The target is a zinicin-like metallopeptidase.

Target sequence: MAIFGERARSRHGRGPRSNPRGVSSIHSMDRNRLFVDSAQDVMAYLMETRPDLMTGLRVDMALLPAGDIPLGGDGRWSISRPKRHVIVYRLPIERLTRLHKQDDWHRRNNIETTVIEAIADLLAMDPYDLAPGRYFPHA

Starting binder sequence: MFFFSFFPSFSIIQYEYEEGKLTPKEAEEKLEAYLENIDRWIKELEKDGDDDDDLEDLREEREGAEDFLREVRKKQ

Predicted structure:
Amino acid sequence: MAIFGERARSRHGRGPRSNPRGVSSIHSMDRNRLFVDSAQDVMAYLMETRPDLMTGLRVDMALLPAGDIPLGGDGRWSISRPKRHVIVYRLPIERLTRLHKQDDWHRRNNIETTVIEAIADLLAMDPYDLAPGRYFPHA
Amino acid sequence: MFFFSFFPSFSIIQYEYEEGKLTPKEAEEKLEAYLENIDRWIKELEKDGDDDDDLEDLREEREGAEDFLREVRKKQ
């Protein structure tokens, strides 16, 4: 087995600190920004193309689900039909879809696809019917 | 028309508790369940080996939720 990882990851204090704290904070902010921007883009698309369906519908974003609540999409979102409310969860989305090996376009598409699926779940409709010009789950 | 927010997950519990919609016991139970979920995710990310950025986010979330849980427990 390699004594280390690498990148001068010579095991010199590689213990619990593989990254400086500041780097971790900066990286997390970038992932949050990409996630928010992608969700906002698909919401703008749906408001323009399906205003009839989007009336009174809210989408919020969080890191992880709170407590024991019903989840959809293999833990990636929760919905409340009485409130017309969707919450999407960044970590389940990014970990279940394996975004770490993709460029920005594929990362955004995976986030947009998930948001479309979550809204389609709330509305009890096929995501292809909700967003025919934007839903590319196999790209 | 849309309300986009990116918020700590326990903040919903905190808001409801501060509004008087949850008793201290109810808030405690929800926070304990949330902390169990965070601990499961930390365990999973530690197995992956390259998750220091997300682990820092989770540890910050965990610290905030623990601090609030201690506050809630003082009210009993």

All structures and binding effects described here are computed predictions, and none has been measured.

The first step is F7W, in the binder's short strand. F7 lies against target D60, and its backbone hydrogen-bonds to that of target M61. Predicted affinity is essentially unchanged, so F7 stays. The binder shifts, and W7 only grazes target M61, A62 and L63. New contacts from binder S9 and E61 to target L63 may offset the lost backbone bond.

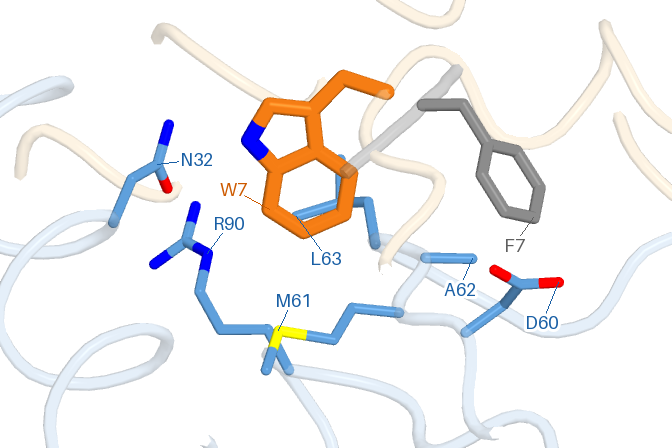
F7W near target D60, M61, A62 and L63, with the old side chain in gray, the new one in orange and target residues in blue. Dashes in these pictures mark polar contacts in a single prediction; a bond that most other predictions lack is treated as absent in the text.

The next step combines F2L, S9V and D53T. In the binder's opening loop, F2 touches target M43, M47 and M54. S9, in the first helix, hydrogen-bonds to the backbone of target L64 and touches A66, while D53, in the third helix, meets target H27. The variant is predicted to bind about as well as the starting design and is set aside. In a shifted pose, L2 has no stable contact and V9 keeps only target A66. T53 bonds to the backbone of target S24 and touches S25 and S28, so gains and losses may cancel.

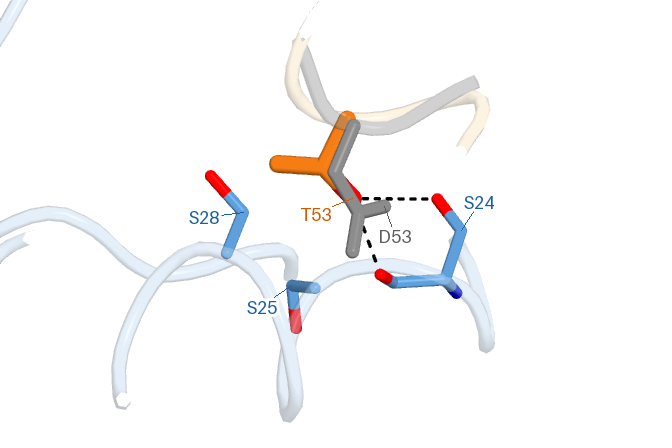
D53T beside target S24, S25 and S28, with the old binder overlaid on the new pose.

D53E, D57E and L58F all alter the third helix. D53 touches target H27, D57 forms a salt bridge with target R90, and L58 sits among target L63, L64 and L91. Predicted affinity falls. The variant cannot be placed reliably on the target, so its contacts offer no explanation. Each side chain grows, which makes crowding possible, but no single substitution can be blamed.

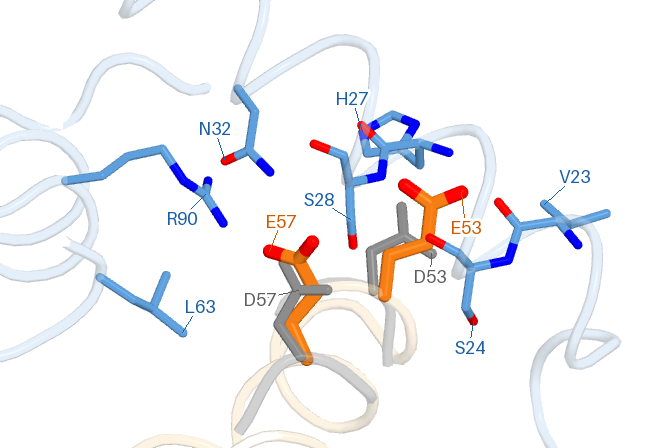
D57E and D53E near target H27, N32 and R90, with the variant overlaid on the earlier pose.

I13V shortens a first-helix side chain that rests on target A66. Predicted affinity holds level, and the starting design remains the best design so far. V13 makes no lasting contact, suggesting that the touch on target A66 contributes little here.

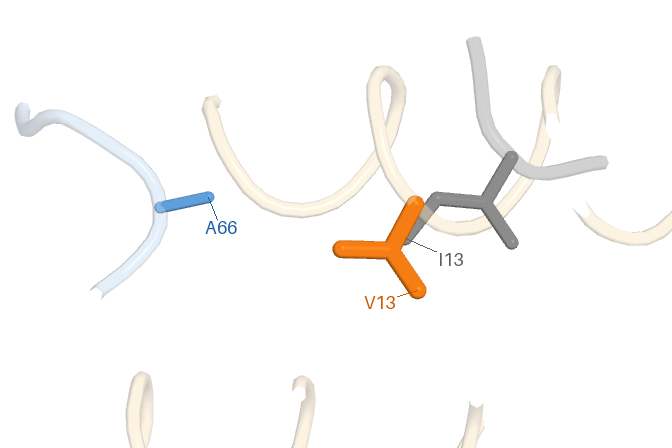
I13V beside target A66.

F3H, W41Y and D53N come together. Loop residue F3 grazes target V59 and D60, W41 in the second helix covers target L64, L91, P92 and R95, and D53 touches target H27. This variant outperforms the starting design in silico and becomes the best design so far, carrying all three substitutions forward. H3 brushes target R58 and V59, Y41 keeps target L64 and L91, and N53 lies against target R31 and bonds to its backbone. The pose shifts, adding hydrogen bonds from binder F6 and S9 to the backbones of target S24 and L63, respectively. The new seating may explain the gain, though the share of each substitution is unknown.

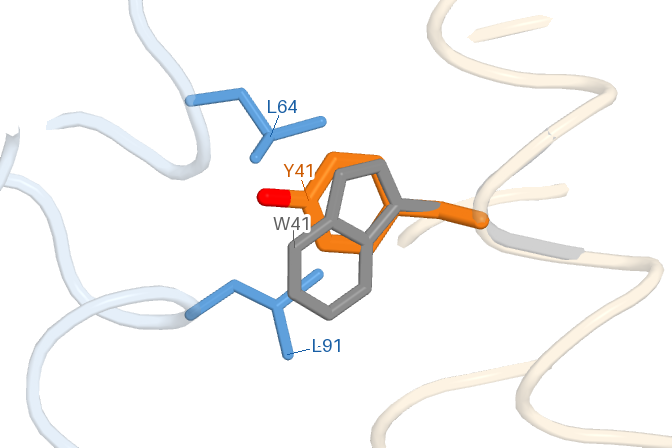
W41Y against target L64 and L91, with the old binder overlaid on the new pose.

On this background, the next step makes P8V, S9V and I13N, in and just before the first helix. P8 touches target V23, S9 bonds to the backbones of target L63 and L64, and I13 rests on target A66 and G67. Predicted affinity decreases sharply. V8 only skims target M61, neither V9 nor N13 holds a contact, and binder S5 loses its backbone pairing with target M61. Together, the substitutions probably unsettle the junction between strand and helix.

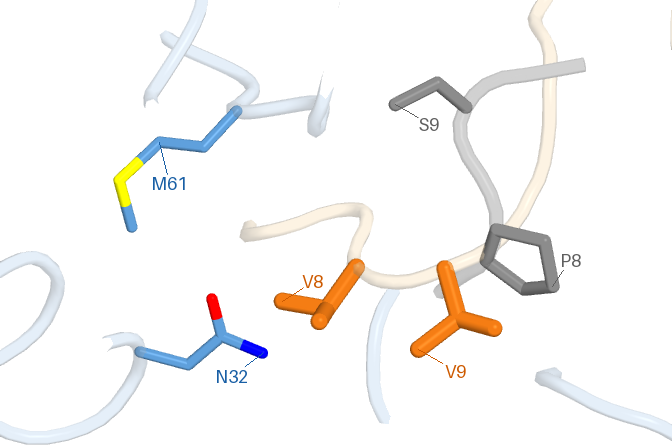
S9V and P8V with target N32 and M61, the old binder overlaid on the new pose.

F7W is now tried in the new setting, where F7 touches target G22, D60, M61, A62 and I87 and pairs with the M61 backbone. The variant is predicted to bind worse. W7 keeps the backbone bond but packs only against target D60, and the binder shifts. Phenylalanine is more closely surrounded than in the starting design, which may be why a larger ring now carries a cost.

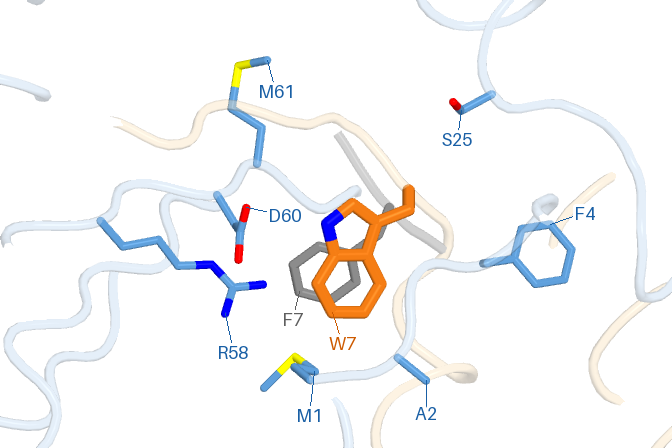
F7W near target R58, D60 and M61.

F6Y and F7M change the strand, alongside F68L in the third helix. F6 hydrogen-bonds through its backbone to target S24 and touches S24, M61 and A62. F7 sits by target G22, D60 to A62 and I87, while F68 has no regular partner on the target. The combination underperforms in silico by a wide margin. Y6 retains only target M61, M7 keeps its backbone bond and touches the target's F4 and D60, and L68 stays off the interface. Poorer strand packing is a plausible cause, although an effect of F68L on the binder's fold cannot be excluded.

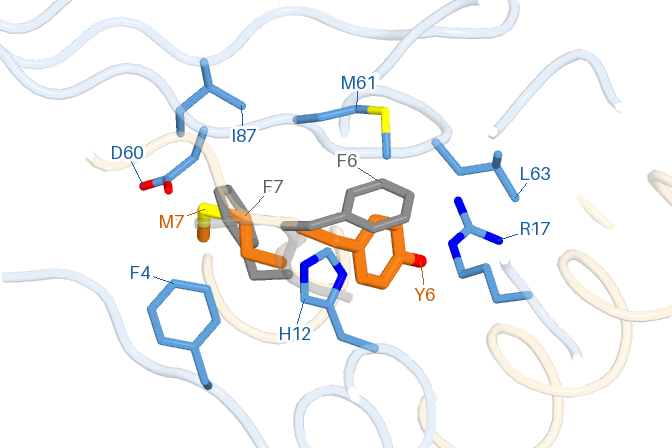
F6Y and F7M near target F4, D60 and M61, with the old binder overlaid on the new pose.

F2R puts a charged side chain in the opening loop, where F2 leans on target M47. Predicted affinity falls steeply. R2 just reaches target Q40, and in the altered pose binder F7 loses target I87. Arginine is probably a poor match for this methionine-rich surface. Leucine was tolerated here in an earlier combination despite losing contact, so the charge may matter beyond the missing ring.

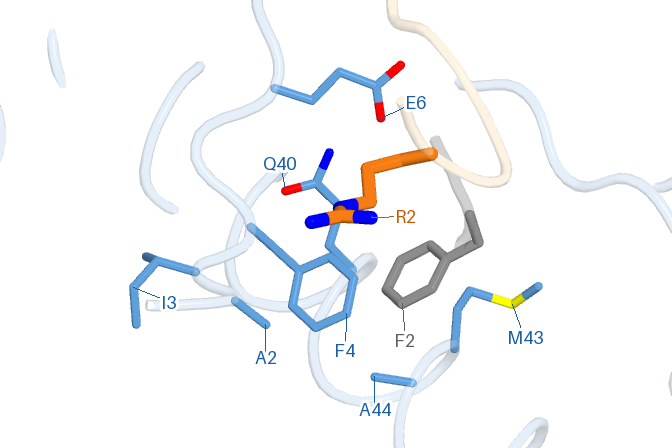
F2R near target Q40, M43 and A44.

E19W replaces a first-helix glutamate that has no persistent contact with the target. The result is predicted to bind much worse. W19 has no such contact either, yet the pose moves, and binder S5 and F6 lose hydrogen bonds to target D60 and S24, respectively. Contacts at the substituted position do not explain this outcome.

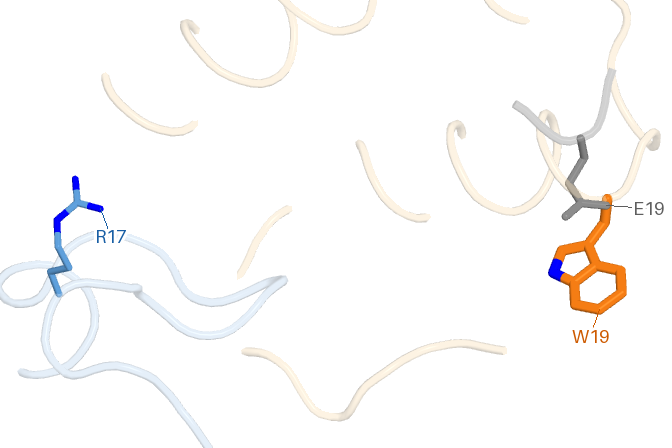
E19W with target R17.

D57L changes a third-helix aspartate that forms salt bridges with target R31 and R90, hydrogen-bonds to S28 and N32, and touches L63. There is a large decrease in predicted affinity. L57 keeps only the contact with target L63, and the binder shifts. Leucine can neither pair with arginine nor accept side-chain hydrogen bonds, so the loss of this polar network is the likely cause.

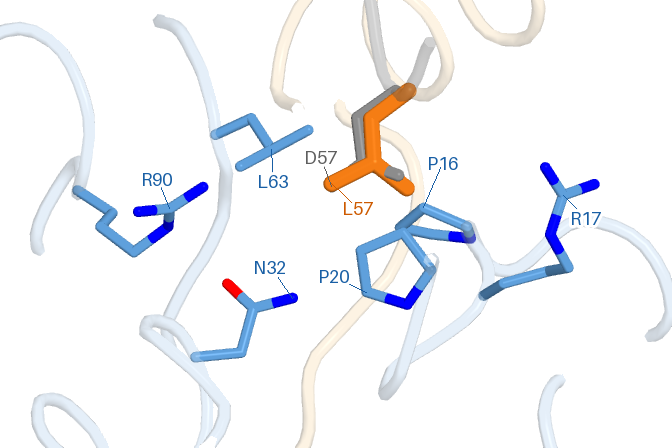
D57L near target N32, L63 and R90, with the old binder overlaid on the new pose.

One helical turn along, E60K reverses the charge of a residue that hydrogen-bonds to target S25 and forms a salt bridge with target R31. Predicted affinity falls far below that of the best design so far. K60 finds no stable partner, and the pose changes. A lysine would be expected to repel the arginine that glutamate attracts.

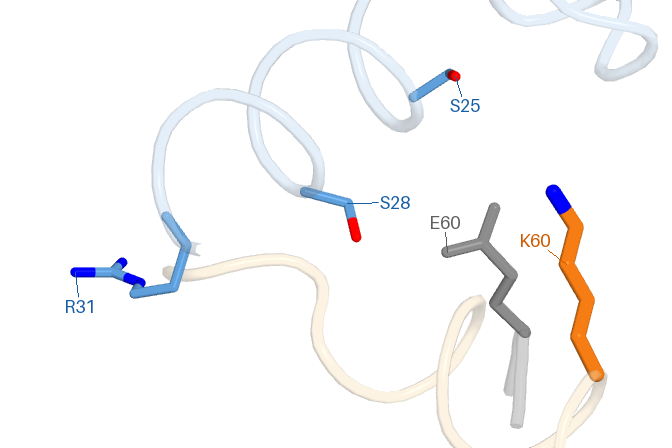
E60K near target S25, S28 and R31.

Y41H alters the second-helix ring that lies across target L64 and L91. This variant strongly underperforms in silico. H41 reaches target L64 but not L91, and binder N53 loses its bond to target R31 as the pose shifts. Tryptophan and tyrosine both span the two leucines, suggesting that histidine is too small or too polar for the site.

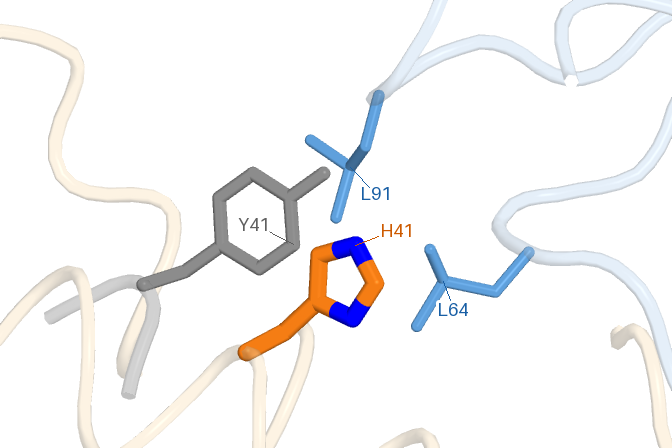
Y41H beside target L64 and L91.

F6L exchanges an aromatic side chain for a branched one in the strand, where F6 contacts target S24, M61 and A62. Predicted affinity decreases. L6 touches only target M61, and the backbone bonding to target S24 disappears. Hydrophobic character alone seems insufficient. Tyrosine also lost contacts here in an earlier combination, which fits a preference for a flat, wholly nonpolar ring.

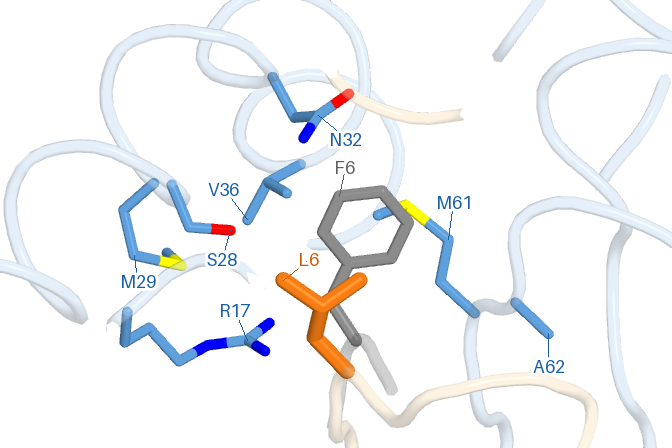
F6L near target N32, V36, M61 and A62.

E61M replaces a third-helix glutamate that rests against target L63. The variant is predicted to bind far worse. No dependable pose emerges, so the reason remains open. A nonpolar neighbor on the target is evidently not enough to predict that a nonpolar substitution will help.

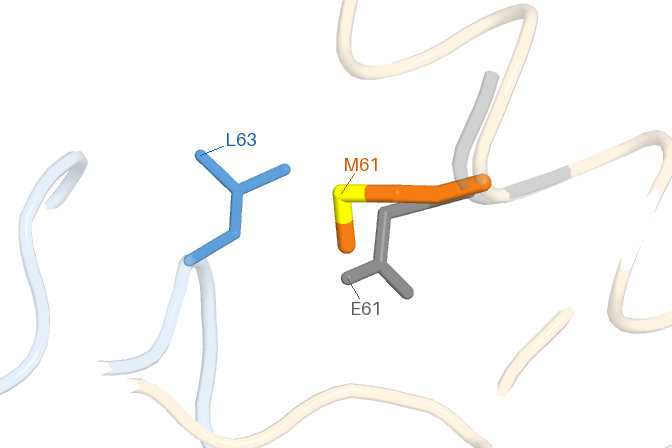
E61M beside target L63, with the variant overlaid on the earlier pose.

Y34H puts a smaller ring in the second helix, where Y34 touches target A66. Predicted affinity rises, and H34 joins the best design so far. It contacts both L64 and A66 of the target, and binder I12 now reaches target A66 as well, although binder E61 loses target L63. The compact ring may let this target loop settle closer. The same exchange lowered predicted affinity at binder position 41, showing how much the surroundings matter.

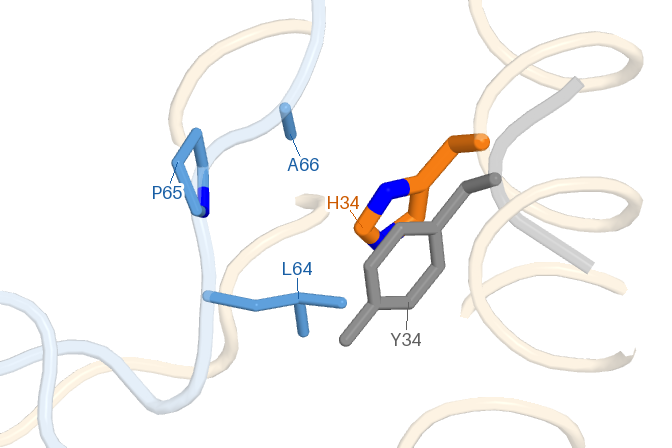
Y34H beside target L64, P65 and A66.

L45Y enlarges a side chain farther along the second helix, where L45 makes only glancing contact with target R95. The variant is predicted to bind better, and the substitution is kept. Y45 lies against target L91 and R98 and hydrogen-bonds to R98. That arginine also gains a salt bridge with binder D48 and a contact with binder D50. Tyrosine probably suits this mixed surface because its ring extends the nonpolar packing while its hydroxyl offers a polar partner.

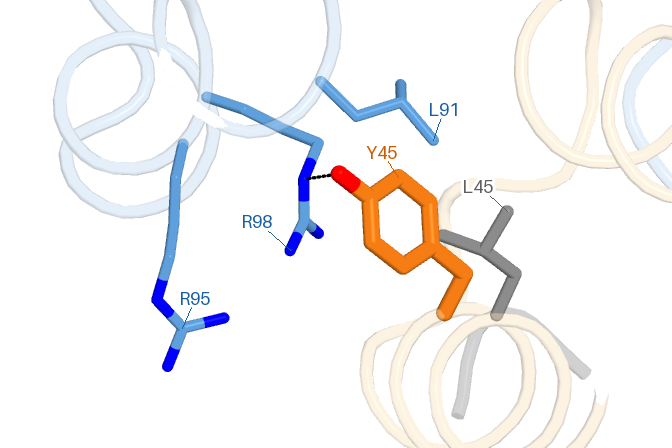
L45Y near target L91, R95 and R98.

The best design overall carries F3H, Y34H, W41Y, L45Y and D53N, and it is predicted to bind far better than the starting design, with a confidently modelled interface.

Final binder sequence: MFHFSFFPSFSIIQYEYEEGKLTPKEAEEKLEAHLENIDRYIKEYEKDGDDDNDLEDLREEREGAEDFLREVRKKQ

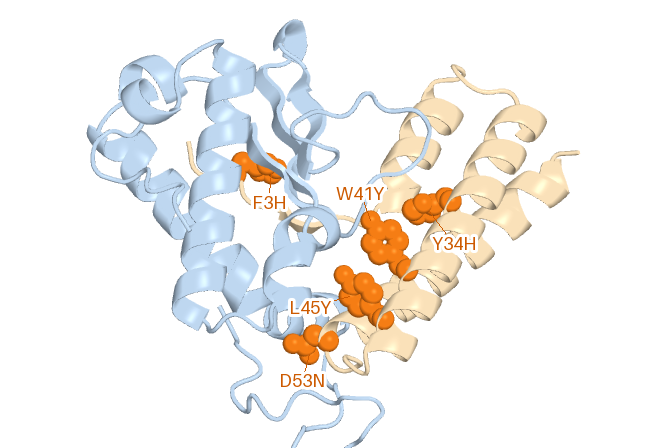
The final complex, with the target in pale blue, the binder in pale orange and the side chains that differ from the start as orange spheres.

For this target, the predictions favor a binder whose strand pairs with the backbone of target M61 through positions 5 and 7, surrounded by phenylalanines. Binder F2 and F4 cover the surface around target M43, F6 fits among target F35, V36, M61 and A62, and F7 reaches target I87. Along the target loop from L63 to I69, the favored binder offers S9 for hydrogen bonds to the backbone, I12 and I13 for packing, and a compact histidine at position 34.

Around target L91, the predictions favor tyrosines at binder positions 41 and 45, with L58 alongside. The nearby arginines are met by acidic side chains: binder D54 and D57 pair with target R90, binder E44 with target R95 and R98, and binder D48 with target R98. H3 and N53 belong to the favored design, but neither was tested alone.

The substitutions to avoid, by these predictions, are arginine at binder position 2, leucine at 6 or 57, tryptophan at 7, histidine at 41 and lysine at 60, as well as the joint change of P8, S9 and I13. Binder E19 and E61 are also best retained, since the replacements tried sharply lower predicted affinity for reasons the contacts do not reveal.